Student: The target is an unannotated protein from Actinomycetota, possibly a single domain of it.

Target sequence: MTLKWASSLDGRAAANDGTSKWISGPESRADSHLRRSNVDAILVGTGTVLADDPELTARKPDGTLYEHQPLRVVIGESELPASARVFNSDAETVHLRTHSLHGVLAALWQEDVKHVWVEGGPTVASNFARLGLVDEYLVYLAPTLLGGARTAIADLGVTTMTEAKSLDFVEIKQLGADILIRATERGN

Starting binder: MTLDERIEAVREALLRRYPGFSEAVEEALQVIREMPEDLDEEEIKEIVRAFVELRRFLERRARRRRQ

Computed backbone of the complex, before any changes:
């Protein structure tokens, strides 16, 4: 399971007025879409669908679809409009009405959906990390400062430094103005 | 009650709840036995629902692709 997010240098997902497009540059977005085209599923919570109305497709820089589109997996019990972009015809989509993250990953694995890419939403991201379900972190770090309260990852339940999740950087590279960091949990 | 006892307490009801998906129910229950967590009955039912919903979606997709 890959957990992906993009943030400012100071770890924010949006400015205080809620604007967020585009924290990461075009090279980072192209890299993330290429990676999407090579995974089995993209997963988000219903809250992200309601807030951002994402398509969750894999697109080339010219805007056309890659040949391979991952299964779009939406989790959570909230009602979703049939007109949500995630339900369009560009890729297949399943809505699993559950909050069990371990259960969803296990169900997908049993059906040979093995590489799951989790997109954003600080709450979903933090829940996967808190439960120890992340094999790989993929962070696009933009050279900007936003400050404020709109963090890229939410509360992990860490109250002291002894509870901190330690990571190992396994790849660091520049993508245009941004830095891509790929990391794994230390002691895995 | 042990996790195995909780699973057996709900197993027949789950099989009746999801007719035609007994394999998905049994697969979910087997996976639950292997989980590192001690799950209550509502957590068991929630996981089983995810397995059945996914299996149902994939069967519908397979039917569409055969047409």
């Amino acid at each position: 399971m890959t957990l992906k997010w993009a943030s400012s240098l100071d770890g924010r997902a949006a400015a205080n007025d809620g604007t967020s497009k585009w924290i990461s540059g075009p090279e980072s977005r192209a890299d993330s879409h290429l990676r999407r085209s090579n995974v089995d599923a993209i997963l988000v919570g219903t809250g992200t669908v309601l807030a951002d109305d994402p398509e969750l497709t894999a697109r080339k820089p010219d805007g056309t679809l890659y040949e391979h589109q991952p299964l779009r997996v939406v989790i959570g019990e909230s009602e979703l409009p049939a007109s949500a972009r995630v339900f369009n015809s560009d890729a297949e989509t399943v809505h699993l009405r559950t909050h069990s993250l371990h259960g969803v990953l296990a169900a997908l694995w049993q059906e040979d959906v093995k590489h799951v890419w989790v997109e954003g939403g600080p709450t979903v991201a933090s829940n996967f990390a808190r439960l120890g379900l992340v094999d790989e972190y993929l962070v696009y770090l933009a050279p900007t400062l936003l400050g404020g309260a709109r963090t890229a990852i939410a509360d992990l339940g860490v109250t002291t430094m002894t509870e901190a999740k330690s990571l190992d950087f396994v790849e660091i590279k520049q993508l245009g103005a941004d830095i891509l960091i790929r990391a794994t949990e230390r002691g895995n | 009650m042990t996790l195995d006892e909780r699973i057996e307490a709900v197993r027949e009801a789950l099989l009746r709840r999801y007719p035609g998906f007994s394999e998905a129910v049994e697969e979910a229950l087997q996976v639950i036995r292997e989980m590192p967590e001690d799950l209550d009955e509502e957590e068991i039912k929630e996981i089983v629902r995810a397995f059945v919903e996914l299996r149902r979606f994939l069967e519908r997709r397979a039917r569409r692709r055969r047409q």

Tutor: All structures and binding effects here are computed, not measured.

Student: Binder I47 rests on target G103, and binder L54 on target A107, L108 and E111. Would I47G with L54G be a gain or a loss?

Tutor: A large predicted loss, with no reliable binding position. Glycine removes both hydrophobic side chains and may loosen their helix, the binder's third.

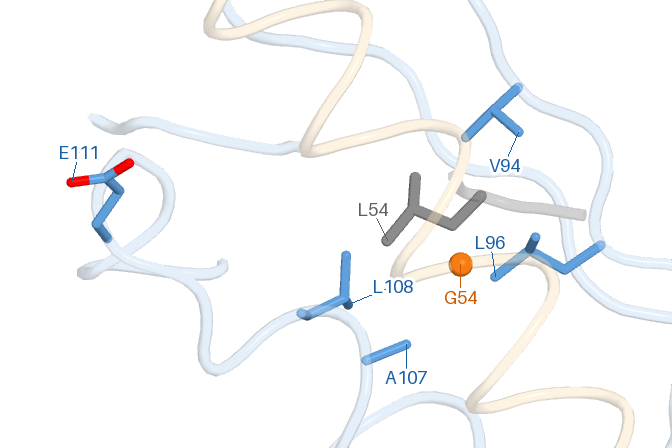
L54G near target A107, L108 and E111, with the old side chain gray, the new orange and target residues blue. Throughout, dashed lines are the polar contacts of just the one model drawn; only those that persist from model to model count as bonds in the text.

Student: On that helix, F51 contacts target A106, A107 and Q110, and R55 salt-bridges to target E111. Does F51V with R55P weaken the hold?

Tutor: Yes, the predicted hold is far weaker, and the binder's placement is uncertain. Valine covers less surface, while proline removes the charge and probably distorts the helix.

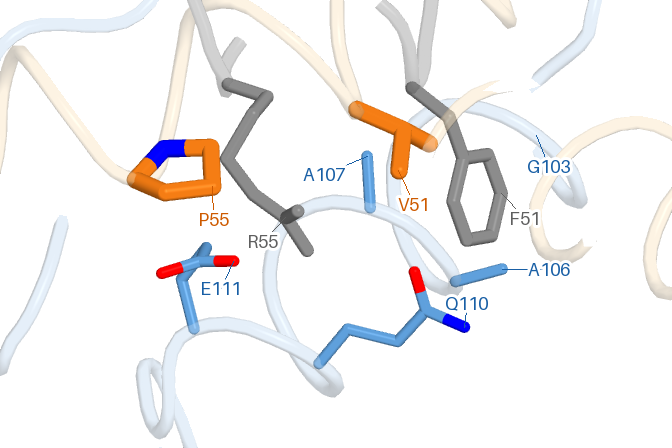
F51V and R55P near target A106, A107, Q110 and E111.

Student: E46 hydrogen-bonds to the backbone of target S100, near the like-charged target E77. What happens with E46D plus L54A?

Tutor: Binding likely falls sharply. D46 loses that bond, and A54 only grazes the target, probably leaving leucine's space unfilled.

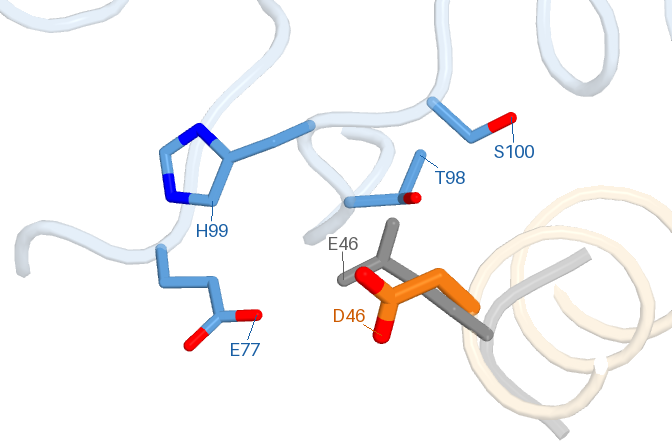
E46D near target E77, T98, H99 and S100.

Student: At the same positions, tell me whether E46D with L54V gains or loses affinity.

Tutor: It loses predicted affinity, though less severely. D46 bonds to target T98 and the H99 backbone, and V54 reaches target L96 plus leucine's partners. Only position 54 differs from the previous design, so hydrophobic bulk there seems to help.

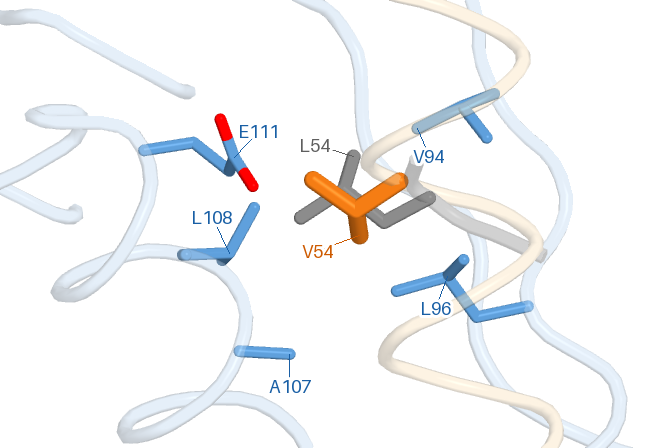
L54V near target L96, A107, L108 and E111.

Student: R61 lies against target E92. Would R61F with F51N, at the target's A107 patch, be a gain or a loss?

Tutor: A large predicted loss, with no dependable binding arrangement. Asparagine probably suits that nonpolar patch poorly, and phenylalanine cannot complement E92's charge.

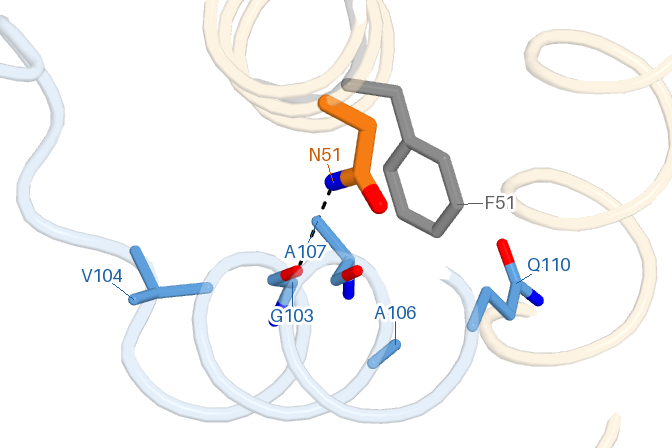
F51N near target A106, A107 and Q110.

Student: Does E46L with F51V, replacing the S100 bond's acid and that same ring, reduce the hold?

Tutor: Yes, greatly, in the prediction. L46 touches target H99, but its side chain cannot hydrogen-bond, and V51 keeps only A107. Either could explain it.

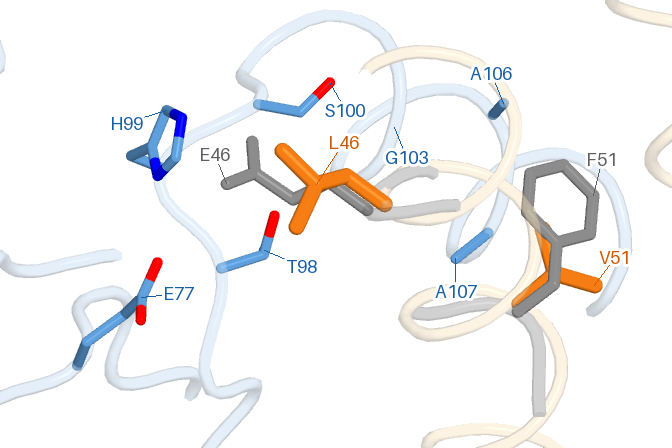
E46L and F51V near target H99, S100 and A107.

Student: E27, on the binder's second helix, sits near the like-charged target E111. What happens with E27N plus E46D?

Tutor: Binding likely goes up, making this the running best. N27 brushes target Q110, and D46 bonds to target T98 and the backbone of H99 and S100. Less repulsion or better bonding could be responsible.

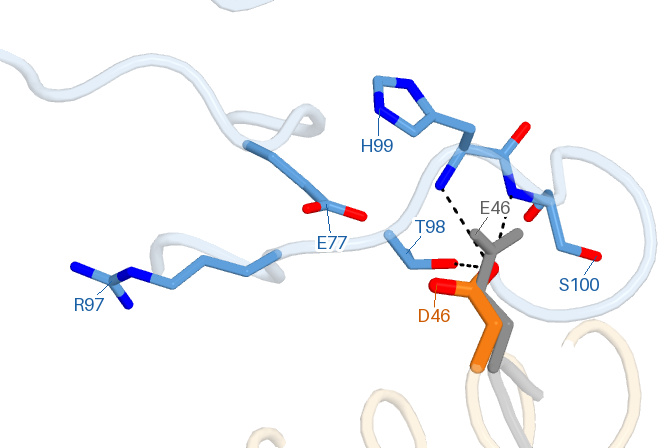
E46D near target T98, H99 and S100.

Student: Building on that, tell me whether F51Y with L54Q, both beside target A107, gains or loses affinity.

Tutor: It loses much of its predicted affinity and has no convincing placement. Both mutations add polar groups where burying them is probably costly.

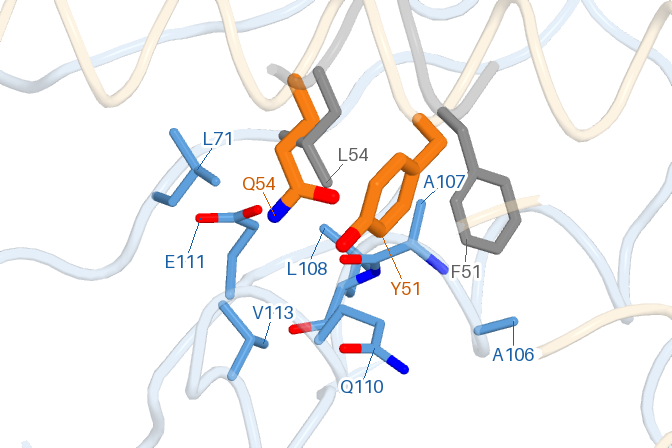
F51Y and L54Q near target A106, A107, L108 and E111.

Student: R49 salt-bridges to target E77 and bonds to the target's R97 backbone. Would R49H with L54V be a gain or a loss?

Tutor: A large predicted loss. V54 still meets leucine's partners, but H49 makes no lasting contact and D46 loses bonds. Histidine probably lacks the reach and charge, though valine may contribute too.

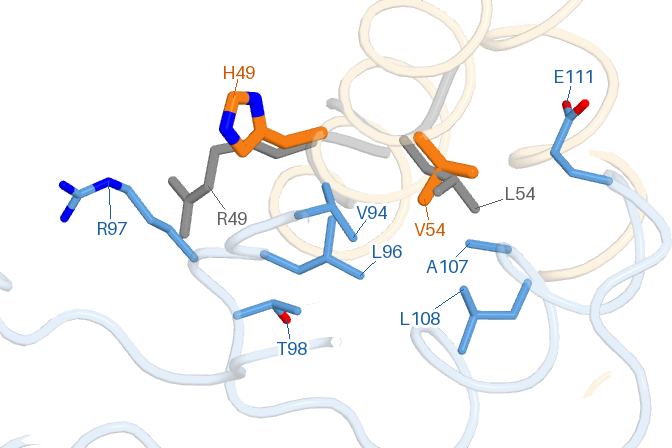
R49H and L54V near target R97, A107 and L108.

Student: E37, in a binder loop, grazes target H102. Does E37I with L54N reduce the hold?

Tutor: Yes, the modelled hold drops steeply. I37 settles against H102, but N54 only skims leucine's patch, probably being too short and polar.

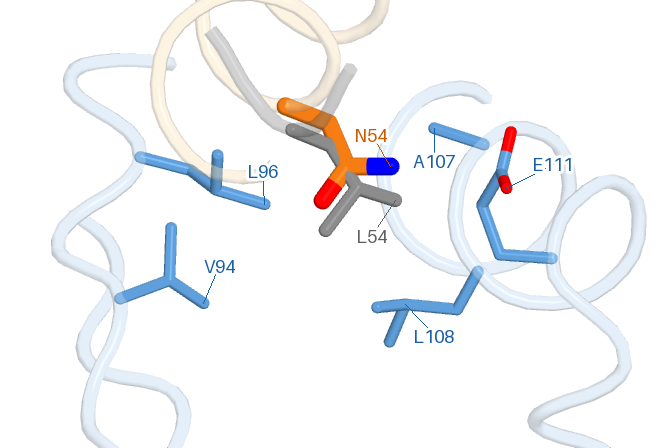
L54N near target L96, A107, L108 and E111.

Student: I47 touches target S100 and G103, and E53 bonds to the R97 backbone. What happens with I47L plus E53L?

Tutor: Binding likely goes down. L47 keeps only G103, L53 trades the bond for contact with target V94, and D46 loses bonds. The new packing apparently fails to compensate.

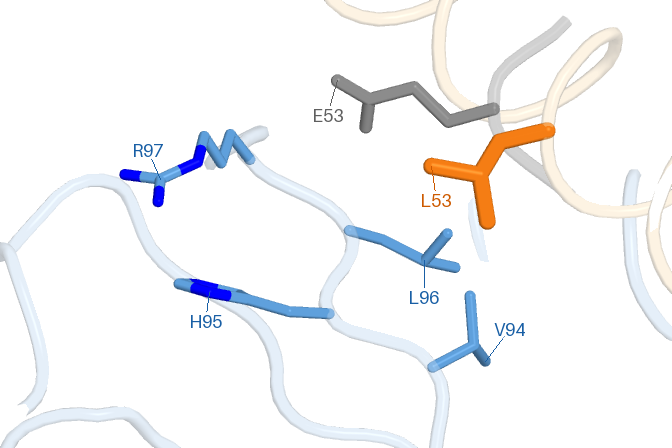
E53L near target V94 and R97.

Student: R64 salt-bridges to target E92. Tell me whether R64Y with L54K gains or loses affinity.

Tutor: Predicted affinity falls heavily, and no clear bound position emerges. Tyrosine cannot form that bridge, and lysine probably brings charge into leucine's hydrophobic patch despite E111 nearby.

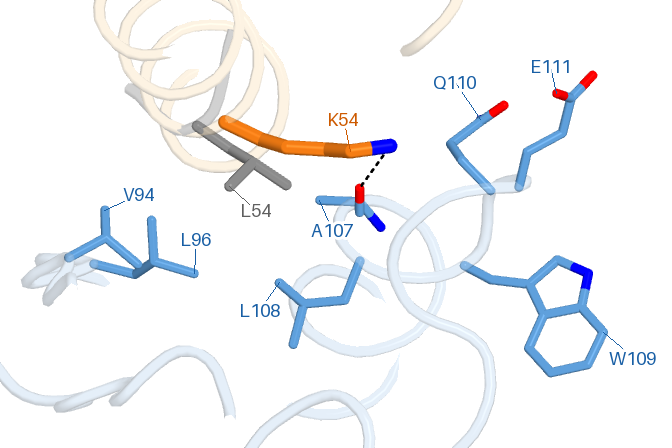
L54K near target A107, L108 and E111.

Student: V31, on the second helix, grazes target A106 and Q110, while A50 rests on target T98. Would V31A with A50V be a gain or a loss?

Tutor: A predicted gain, and the new running best. V50 stays on T98, A31 grazes A106, and binder N27 and P36 pack against target Q110 and H102, although D46 loses some contacts. Perhaps the helices seat more snugly, but neither mutation is tested alone.

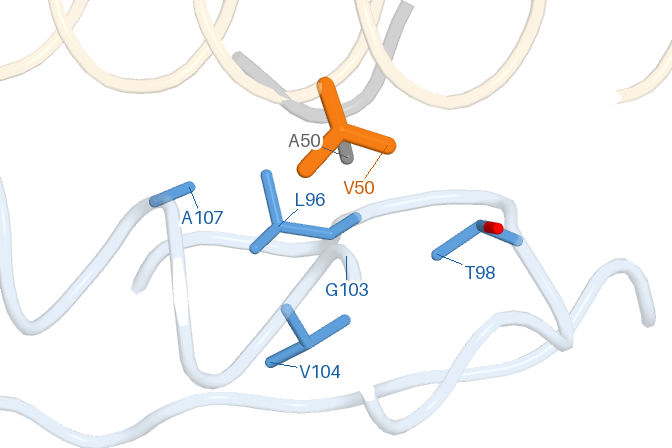
A50V near target L96, T98 and V104.

Student: In this design D46 bonds to target T98, and R55 still pairs with target E111. Does D46E with R55M reduce the hold?

Tutor: Yes, by a wide predicted margin. E46 keeps the bond and adds contacts but nears target E77's negative charge, while M55 hardly reaches E111. The lost salt bridge is a plausible cause.

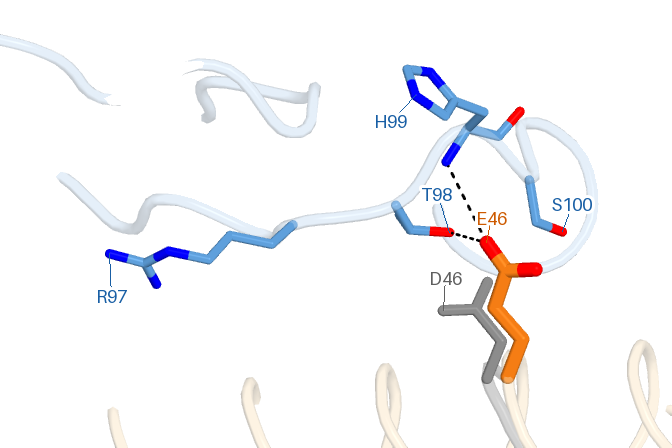
D46E near target T98, H99 and S100.

Student: N27 lies against target Q110, and F57 covers target L71, T93 and V94. What happens with N27S plus F57L?

Tutor: Binding likely drops a long way. S27 adds a bond to Q110, but L57 leaves those strand residues for target E92. The broad ring seems to cover them better.

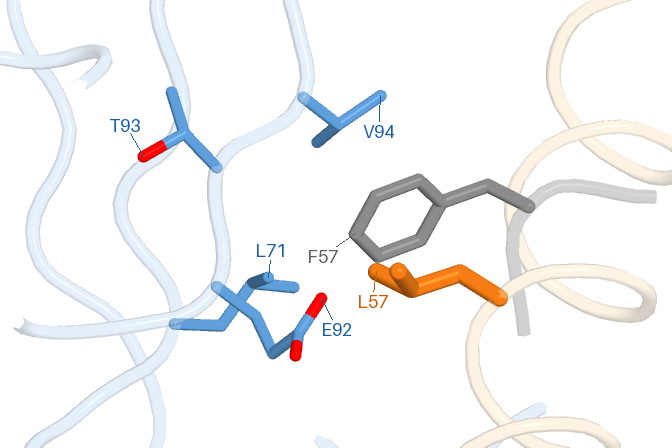
F57L near target L71, E92, T93 and V94.

Student: Changing both those interface phenylalanines, tell me whether F51W with F57V gains or loses affinity.

Tutor: It suffers a large predicted loss. W51 keeps target A106, A107 and Q110, while V57 retains only V94. Reduced strand coverage may matter, as may tryptophan's bulk.

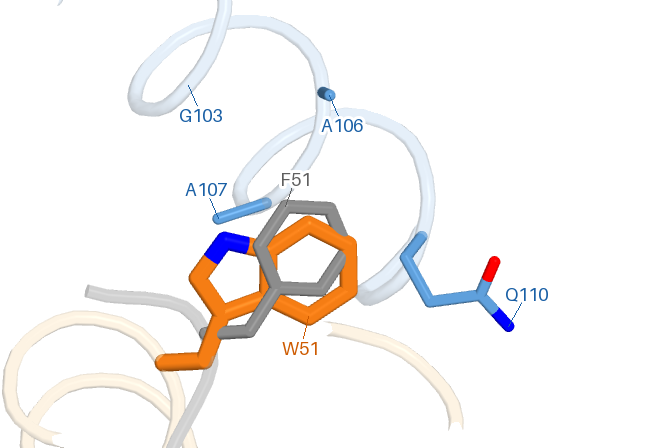
F51W near target A106, A107 and Q110.

Student: Would N27E with R61E, beside target Q110 and E92 respectively, be a gain or a loss?

Tutor: Neither, as predicted, so the running best stays. E27 still touches Q110. E61 faces a like charge, but binder R65 takes over R64's bridge to E92, perhaps compensating.

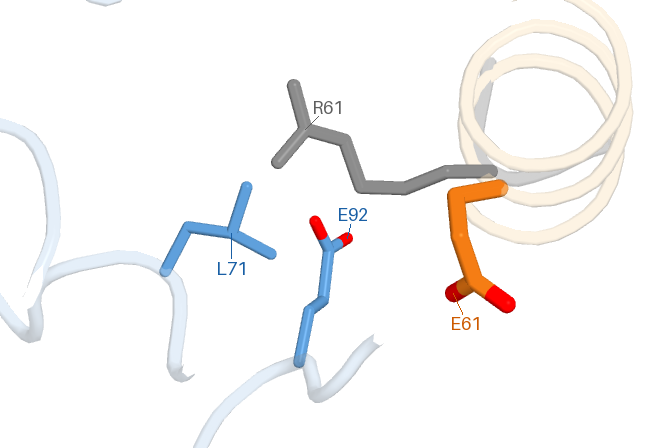
R61E near target L71 and E92.

Student: Does N27R with F51W, both touching target Q110, reduce the hold?

Tutor: Yes, the computed hold is much weaker. Both keep their partners, and W51 adds a bond to the target's G103 backbone, so the contacts don't explain it. Both tryptophan designs fare poorly, hinting at a size limit.

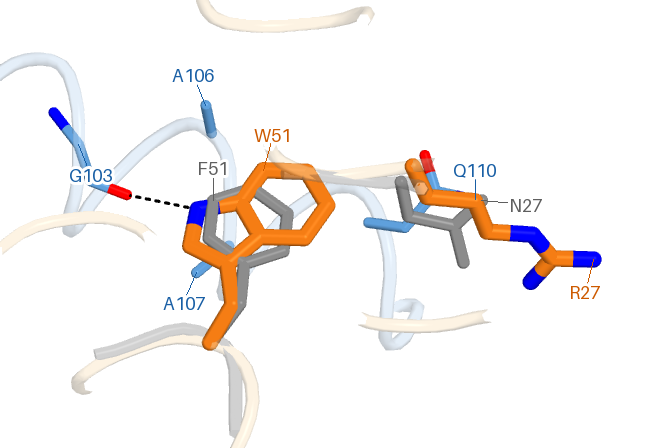
N27R and F51W near target G103, A106, A107 and Q110.

Student: Which design is best overall?

Tutor: The one carrying E27N, V31A, E46D and A50V. It is predicted to bind far better than the start, with a confidently modelled interface.

Final binder: MTLDERIEAVREALLRRYPGFSEAVENALQAIREMPEDLDEEEIKDIVRVFVELRRFLERRARRRRQ

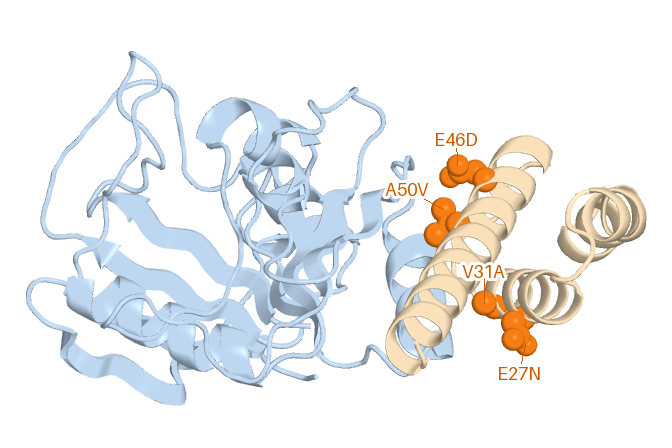
The final complex, with the target pale blue, the binder pale orange and side chains changed from the start as orange spheres.

Student: What does this target want from a binder?

Tutor: The predictions favor a hydrophobic face on the third helix: F51 and L54 on the target helix around A107, F57 on the strands at L71, T93 and V94, and I47 against G103. Every design changing one of these fares worse, though always alongside another mutation.

Around that core, they favor arginines at binder 49 and 55, for the target's R97 backbone and E111, and a positive residue within reach of target E92. Aspartate at 46 and valine at 50, beside target T98, accompany the gains, as does alanine at 31. Positions 27 and 61 appear more tolerant.

They disfavor smaller or polar side chains in the core, tryptophan at 51, and glycine or proline in the binding helix. An extra hydrogen bond does not by itself mean better predicted binding.